# Mutations in a nanobody designed against FliS

The target was the flagellar protein FliS from Veillonellaceae: MTGQLQRNRSVSKDTERRKAMNTMYDAVMKMEQLLGVYERLIDDLAGYMKENGIDYTNDDSVHPAIMLYSEAGRIYSRLLRTRKMEDLLRMEGEYNLMNGMVNEMKAGAWANLSGEDVSRKVM

The starting binder was a 124-residue nanobody: EVQLVESGGGLVQPGGSLRLSCAASGRTSGTLFMGWYRQAPGKGRELVAGILWTGGTTGYADSVKGRFTISRDNAKNTLYLQMNSLRPEDTAVYYCAFYILLNPFNPNDTTWYWGQGTLVTVSS

The site combined a hydrophobic helical surface of FliS (Met67, Leu68, Leu97, Met101, Trp110 and Leu113) with the acidic Glu71 and a loop spanning Asn58 to Val62. All three of the binder's complementarity-determining regions (CDRs) contacted the target, as did its framework. Residues are numbered sequentially along each chain, not by an antibody scheme.

All structures were predicted, and effects on binding were computed from them rather than measured. Each variant was compared with its parent, the best design up to that point.

## T54I

Thr54, in the binder's CDR2, lay against target Glu71 and hydrogen-bonded to it. The predicted result of T54I was a gain in binding, and the variant became the parent. Ile54 held Glu71 through its backbone and reached target Ile75, Glu94, Leu97 and Met98, although binder Trp53 lost its contacts with target Leu97 and Met101. The larger, nonpolar side chain probably suited this mostly hydrophobic patch better.

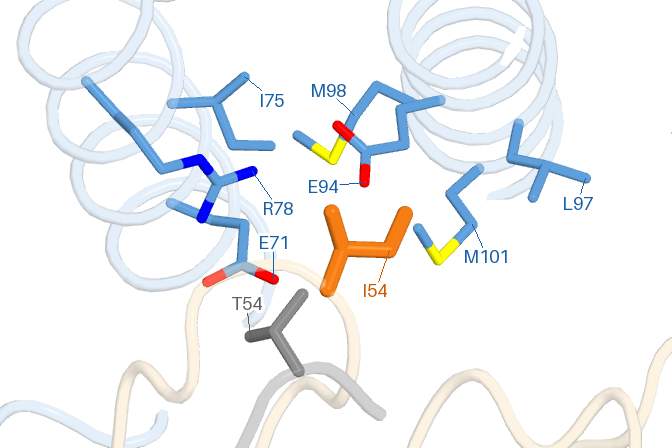
T54I among FliS Glu71, Ile75, Glu94, Leu97 and Met98, with the old side chain gray, the new one orange and target residues blue. The close-ups each come from a single predicted structure, whose polar contacts are dashed; only those that persist from model to model count as bonds in the text.

## L101N

Binder Leu101, in CDR3, rested against target Leu97. Carrying L101N, the nanobody was predicted to bind more strongly than its parent, and the mutation was kept. Asn101 still touched Leu97, while binder Leu47 gained contact with target Leu113 and binder Tyr99 lost contact with target Met101 and Glu104. These shifts did not clearly explain the improvement.

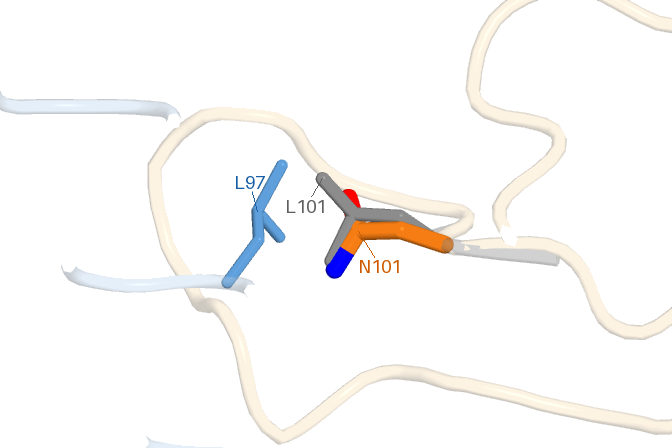
L101N beside FliS Leu97.

## L52Y

Leu52 of CDR2 sat against target Met67, Leu68 and Glu71. Modelling indicated that L52Y greatly weakened the interface. No reliable binding arrangement emerged, so new contacts could not be assigned. A rigid aromatic ring may have been too bulky for the space that leucine occupied.

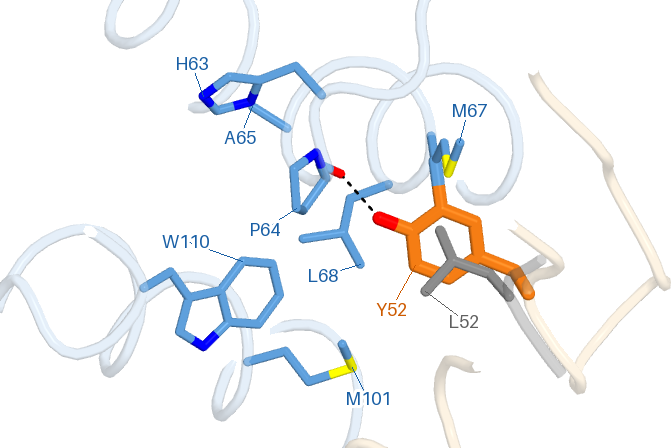
L52Y with FliS Met67, Leu68, Met101 and Trp110.

## F33R

The ring of Phe33, in CDR1, met target Met67, Trp110 and Leu113. When F33R was made, predicted binding fell sharply, and the nanobody could not be placed on FliS with confidence. Arginine presumably sacrificed aromatic packing while bringing a charge into hydrophobic surroundings.

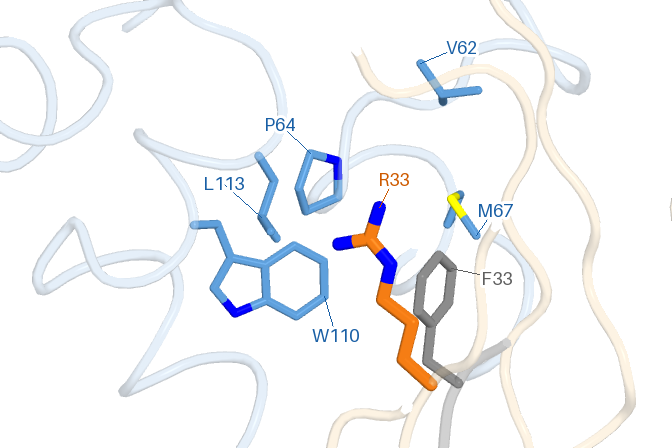
F33R near FliS Met67, Trp110 and Leu113.

## L52M

L52M replaced the branched CDR2 leucine that contacted target Met67, Leu68 and Glu71. Applied to the parent, it was predicted to be neutral for binding, and leucine was retained. Met52 kept Met67 and Glu71 but exchanged Leu68 for target Met101 and Trp110. A flexible hydrophobic chain of similar size apparently filled the space about equally well.

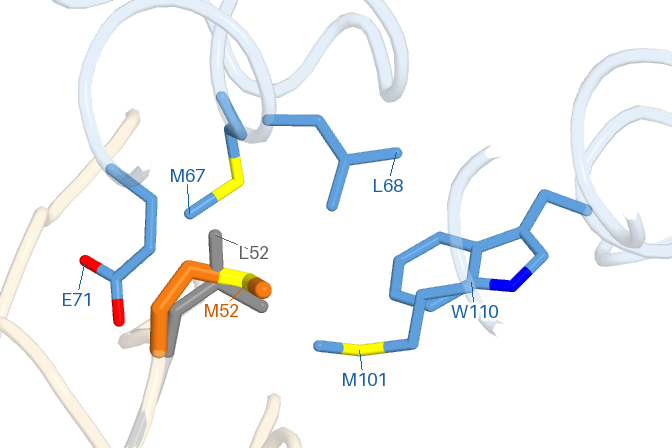
L52M among FliS Met67, Leu68, Glu71, Met101 and Trp110.

## Y99W

Tyr99 of CDR3 leaned on target Trp110. The binding prediction for Y99W was essentially no change, and the parent stood. Trp99 added contacts with target Met101 and Glu104, but binder Ile54 lost its backbone hydrogen bond to target Glu71 and its contact with target Ile75. Gains in one loop may have been offset in another.

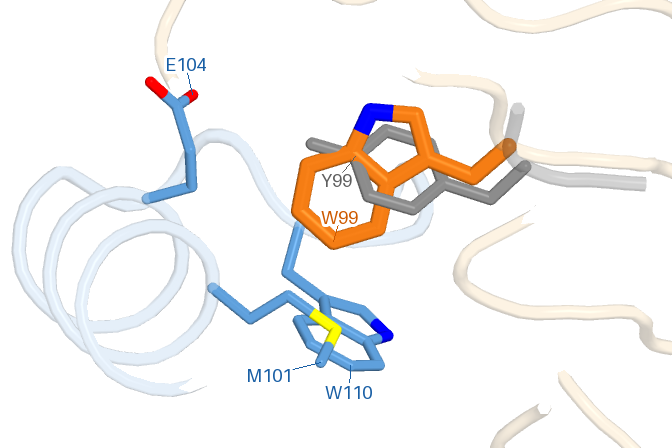
Y99W beside FliS Met101, Glu104 and Trp110.

## G59K

Gly59 of CDR2 only grazed target Asp60, Ser61, Val62 and Met67. With G59K, the nanobody was expected to be a far weaker binder than its parent, and no dependable complex was obtained. Despite the nearby acidic Asp60, lysine probably lacked room beside the target loop, where binder Tyr60 made backbone hydrogen bonds.

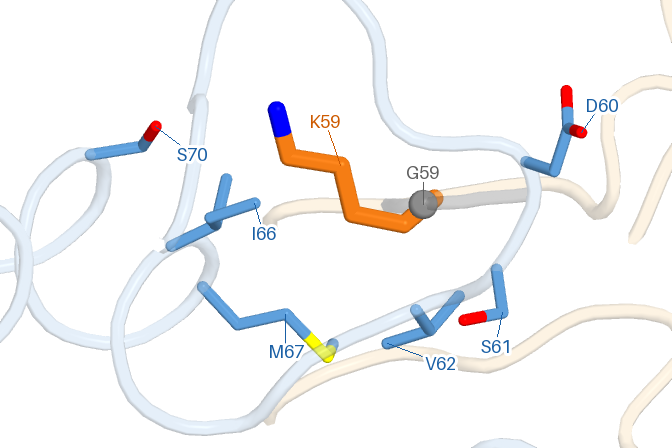
G59K with FliS Asp60, Ser61, Val62 and Met67.

## I54T

I54T restored the original CDR2 threonine in place of the isoleucine that touched target Ile75, Glu94, Leu97 and Met98. According to the model, this weakened the interface. Thr54 contacted only target Glu71, and binder Gly55 and Gly56 lost their backbone hydrogen bonds to that residue. Isoleucine therefore seemed both to supply packing and to help position the adjoining backbone.

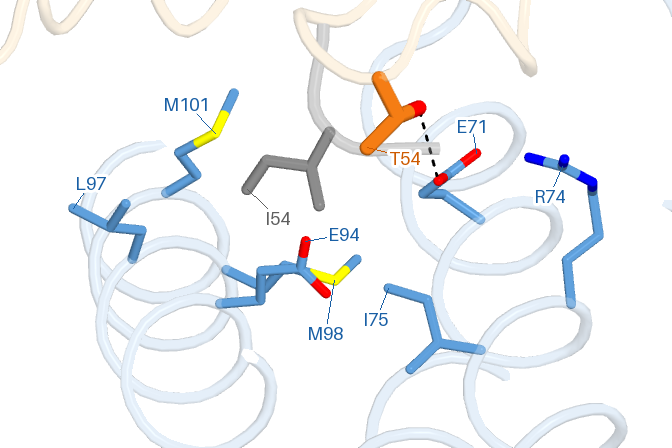
I54T among FliS Glu71, Ile75, Glu94, Leu97 and Met98.

## I54D

Besides packing against that patch, binder Ile54 made a backbone hydrogen bond to target Glu71. On introduction of I54D, computed binding dropped steeply, leaving no trustworthy pose. Aspartate would remove hydrophobic surface and place a negative charge near target Glu71 and Glu94, which could explain why it fared worse than threonine.

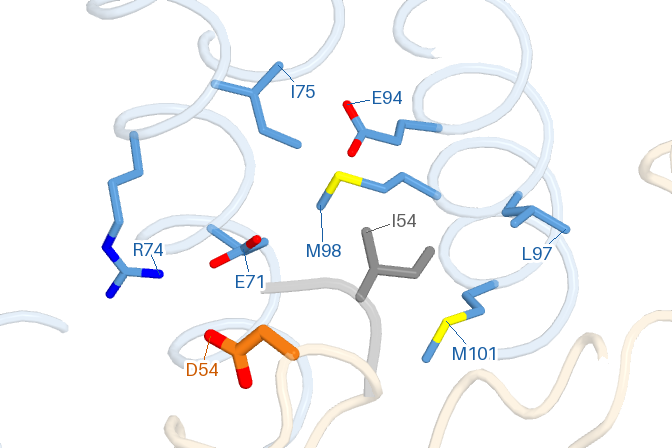
I54D near FliS Glu71, Ile75, Glu94 and Met98.

## G55A

Gly55 of CDR2 hydrogen-bonded through its backbone to target Glu71 and Arg74. In this parent, G55A was predicted to benefit binding, and it was carried forward with T54I+L101N. Ala55 kept the bond to Glu71, though not the one to Arg74, and packed against both residues. The methyl group probably added a little buried surface and may also have stiffened the loop.

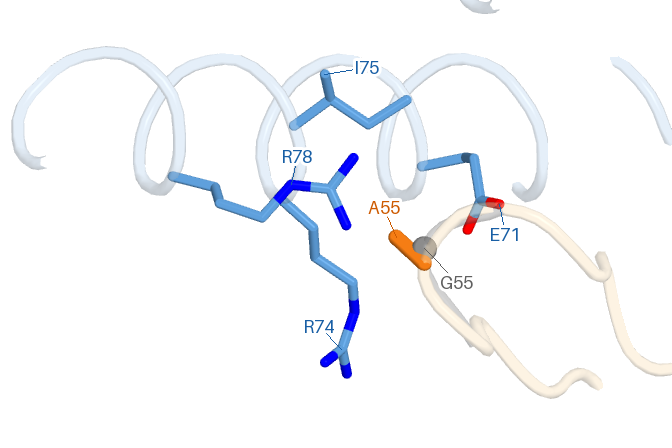
G55A beside FliS Glu71, Arg74, Ile75 and Arg78.

## Y99A

Y99A removed the CDR3 ring that lay against target Trp110. The computed verdict was no appreciable change in binding, and tyrosine was retained. Ala99 made no consistent target contact, while binder Thr110 gained a hydrogen bond to target Glu104. Since both enlargement and truncation were tolerated, this side chain probably contributed little on balance.

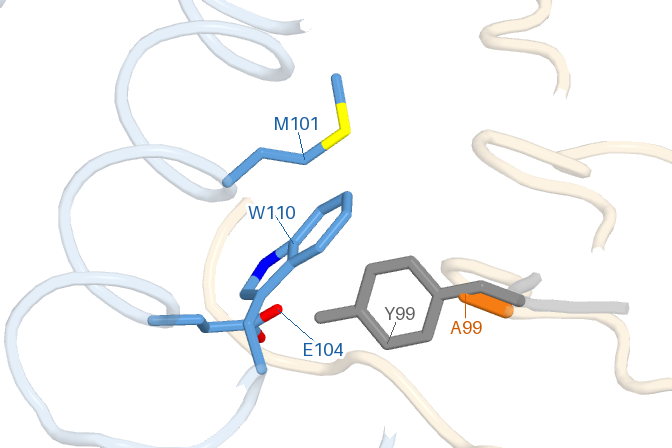
Y99A with FliS Met101, Glu104 and Trp110.

## T58Q

Thr58 of CDR2 made only glancing contact with target Asp60 and Met67. Bearing T58Q, the nanobody was predicted to bind much like its parent, which was kept. Gln58 brushed the same two residues, suggesting that the longer polar chain found no useful partner.

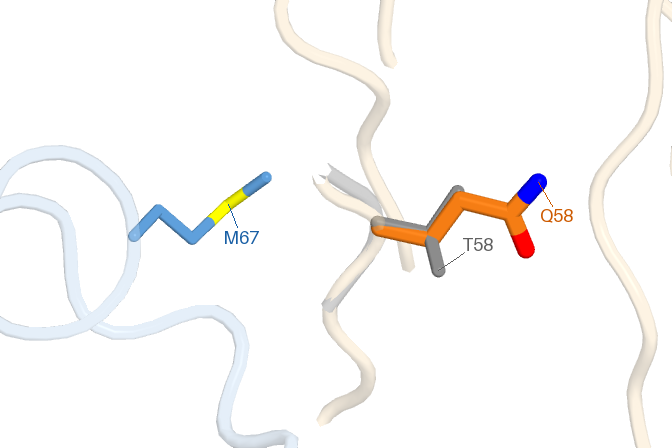
T58Q near FliS Met67.

## L52A

In the current parent, binder Leu52 contacted target Met67, Leu68, Glu71 and Met101. The model suggested that L52A weakened the interface. Ala52 reached only Glu71, losing all three hydrophobic partners. Taken with the tyrosine and methionine variants, this pointed to a space best filled by a medium-sized nonpolar side chain.

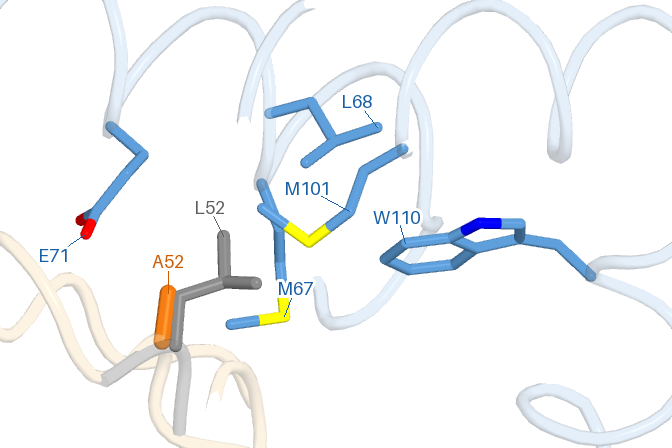
L52A among FliS Met67, Leu68, Glu71 and Met101.

## T58I

T58I put a hydrophobic residue in place of the CDR2 threonine that skimmed target Asp60 and Met67. When it was made, predicted binding stayed about level, and the mutation was not adopted. Ile58 lightly touched target Asp59, Asp60 and Met67, while framework Tyr37 and Trp114 gained contact with target Leu113. As with glutamine, the side chain seemed too peripheral to matter much.

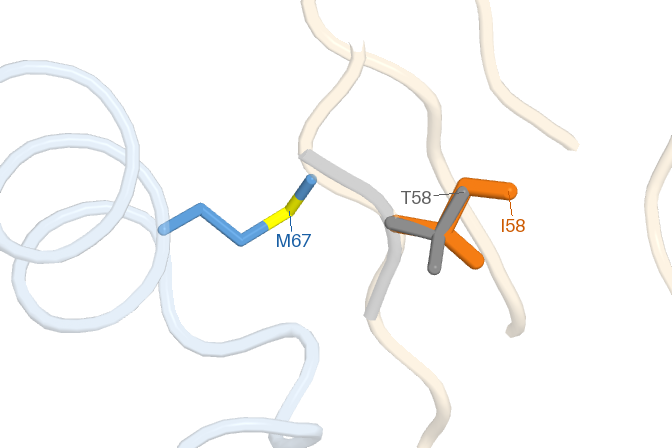
T58I beside FliS Met67.

## T57R

Thr57 of CDR2 packed against target Met67 and Glu71 and formed a network of hydrogen bonds with target Glu71 and Arg74. Applied here, T57R was predicted to be highly detrimental to binding. Arg57 touched target Met67 and Ser70 but made none of those bonds, and binder Ile54 and Gly56 also lost their backbone bonds to Glu71. Although opposite in charge to the glutamate, arginine was probably too long to preserve this close fit.

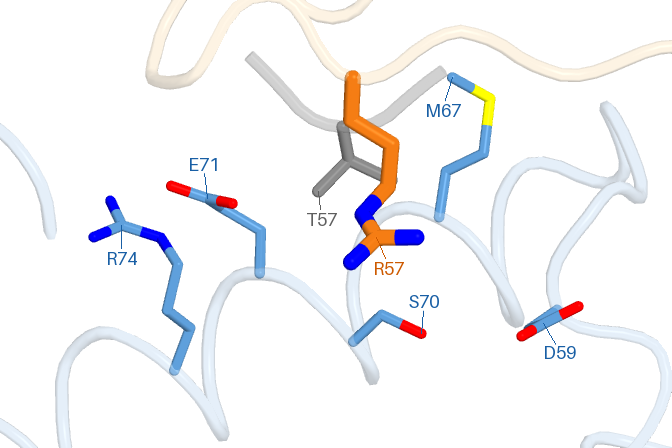
T57R with FliS Met67, Ser70, Glu71 and Arg74.

## G50Y

Gly50 of CDR2 lay just within reach of target Val62 and Met67. The prediction for G50Y was a large loss of binding, with no convincing placement of the nanobody. The sparse contacts of glycine may have reflected a tight space that could not accept a ring.

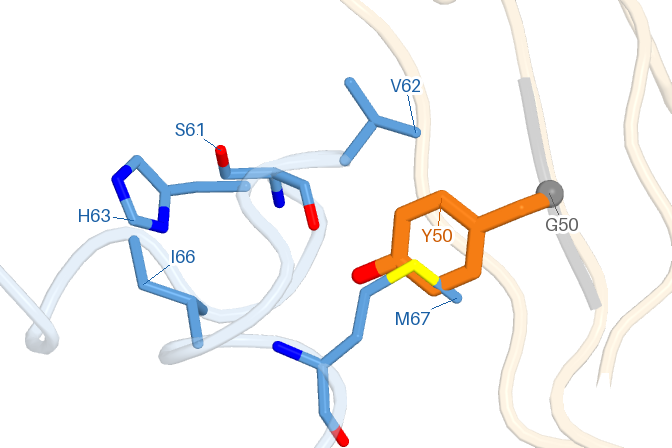
G50Y laid onto the parent's pose, near FliS Ser61, Val62, His63, Ile66 and Met67.

## T54I+L101N+G55A

The best design overall carried T54I+L101N+G55A: EVQLVESGGGLVQPGGSLRLSCAASGRTSGTLFMGWYRQAPGKGRELVAGILWIAGTTGYADSVKGRFTISRDNAKNTLYLQMNSLRPEDTAVYYCAFYINLNPFNPNDTTWYWGQGTLVTVSS

Its interface was modelled with confidence, and its predicted binding was far better than that of the starting nanobody.

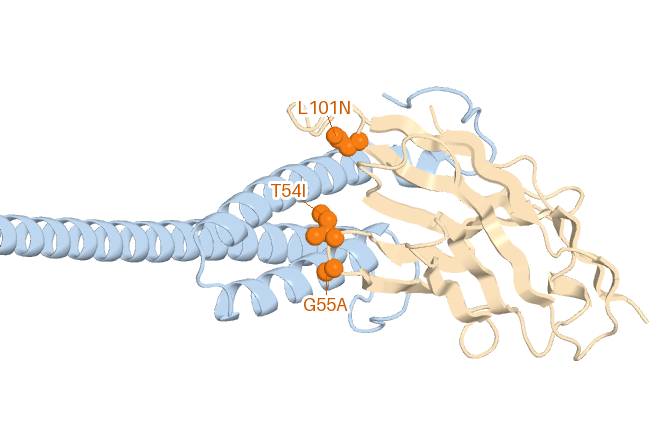
The whole final complex, with FliS pale blue, the binder pale orange and the side chains of T54I+L101N+G55A as orange spheres.

## What the predictions favored against FliS

The predictions favored a binder whose CDR2 fitted closely around target Glu71, with backbone hydrogen bonds from binder residues 54 to 57. Hydrophobic isoleucine was preferred at 54, facing target Ile75 and Met98, alanine over glycine at 55, and compact, hydrogen-bonding threonine over arginine at 57. Binder position 52 suited a medium-sized hydrophobic residue, leucine or methionine, while Phe33 supplied aromatic packing against target Met67 and Trp110. Framework Tyr60 and Lys65 engaged the target loop, although neither was mutated.

In CDR3, asparagine was favored over leucine at 101 for reasons that remained unclear. Binder positions 58 and 99 tolerated the mutations tried but gained nothing from them. The changes to avoid in the binder, according to the predictions, were bulky replacements for Gly50 or Gly59, tyrosine or alanine at 52, a small polar or acidic residue at 54, and arginine at 33 or 57.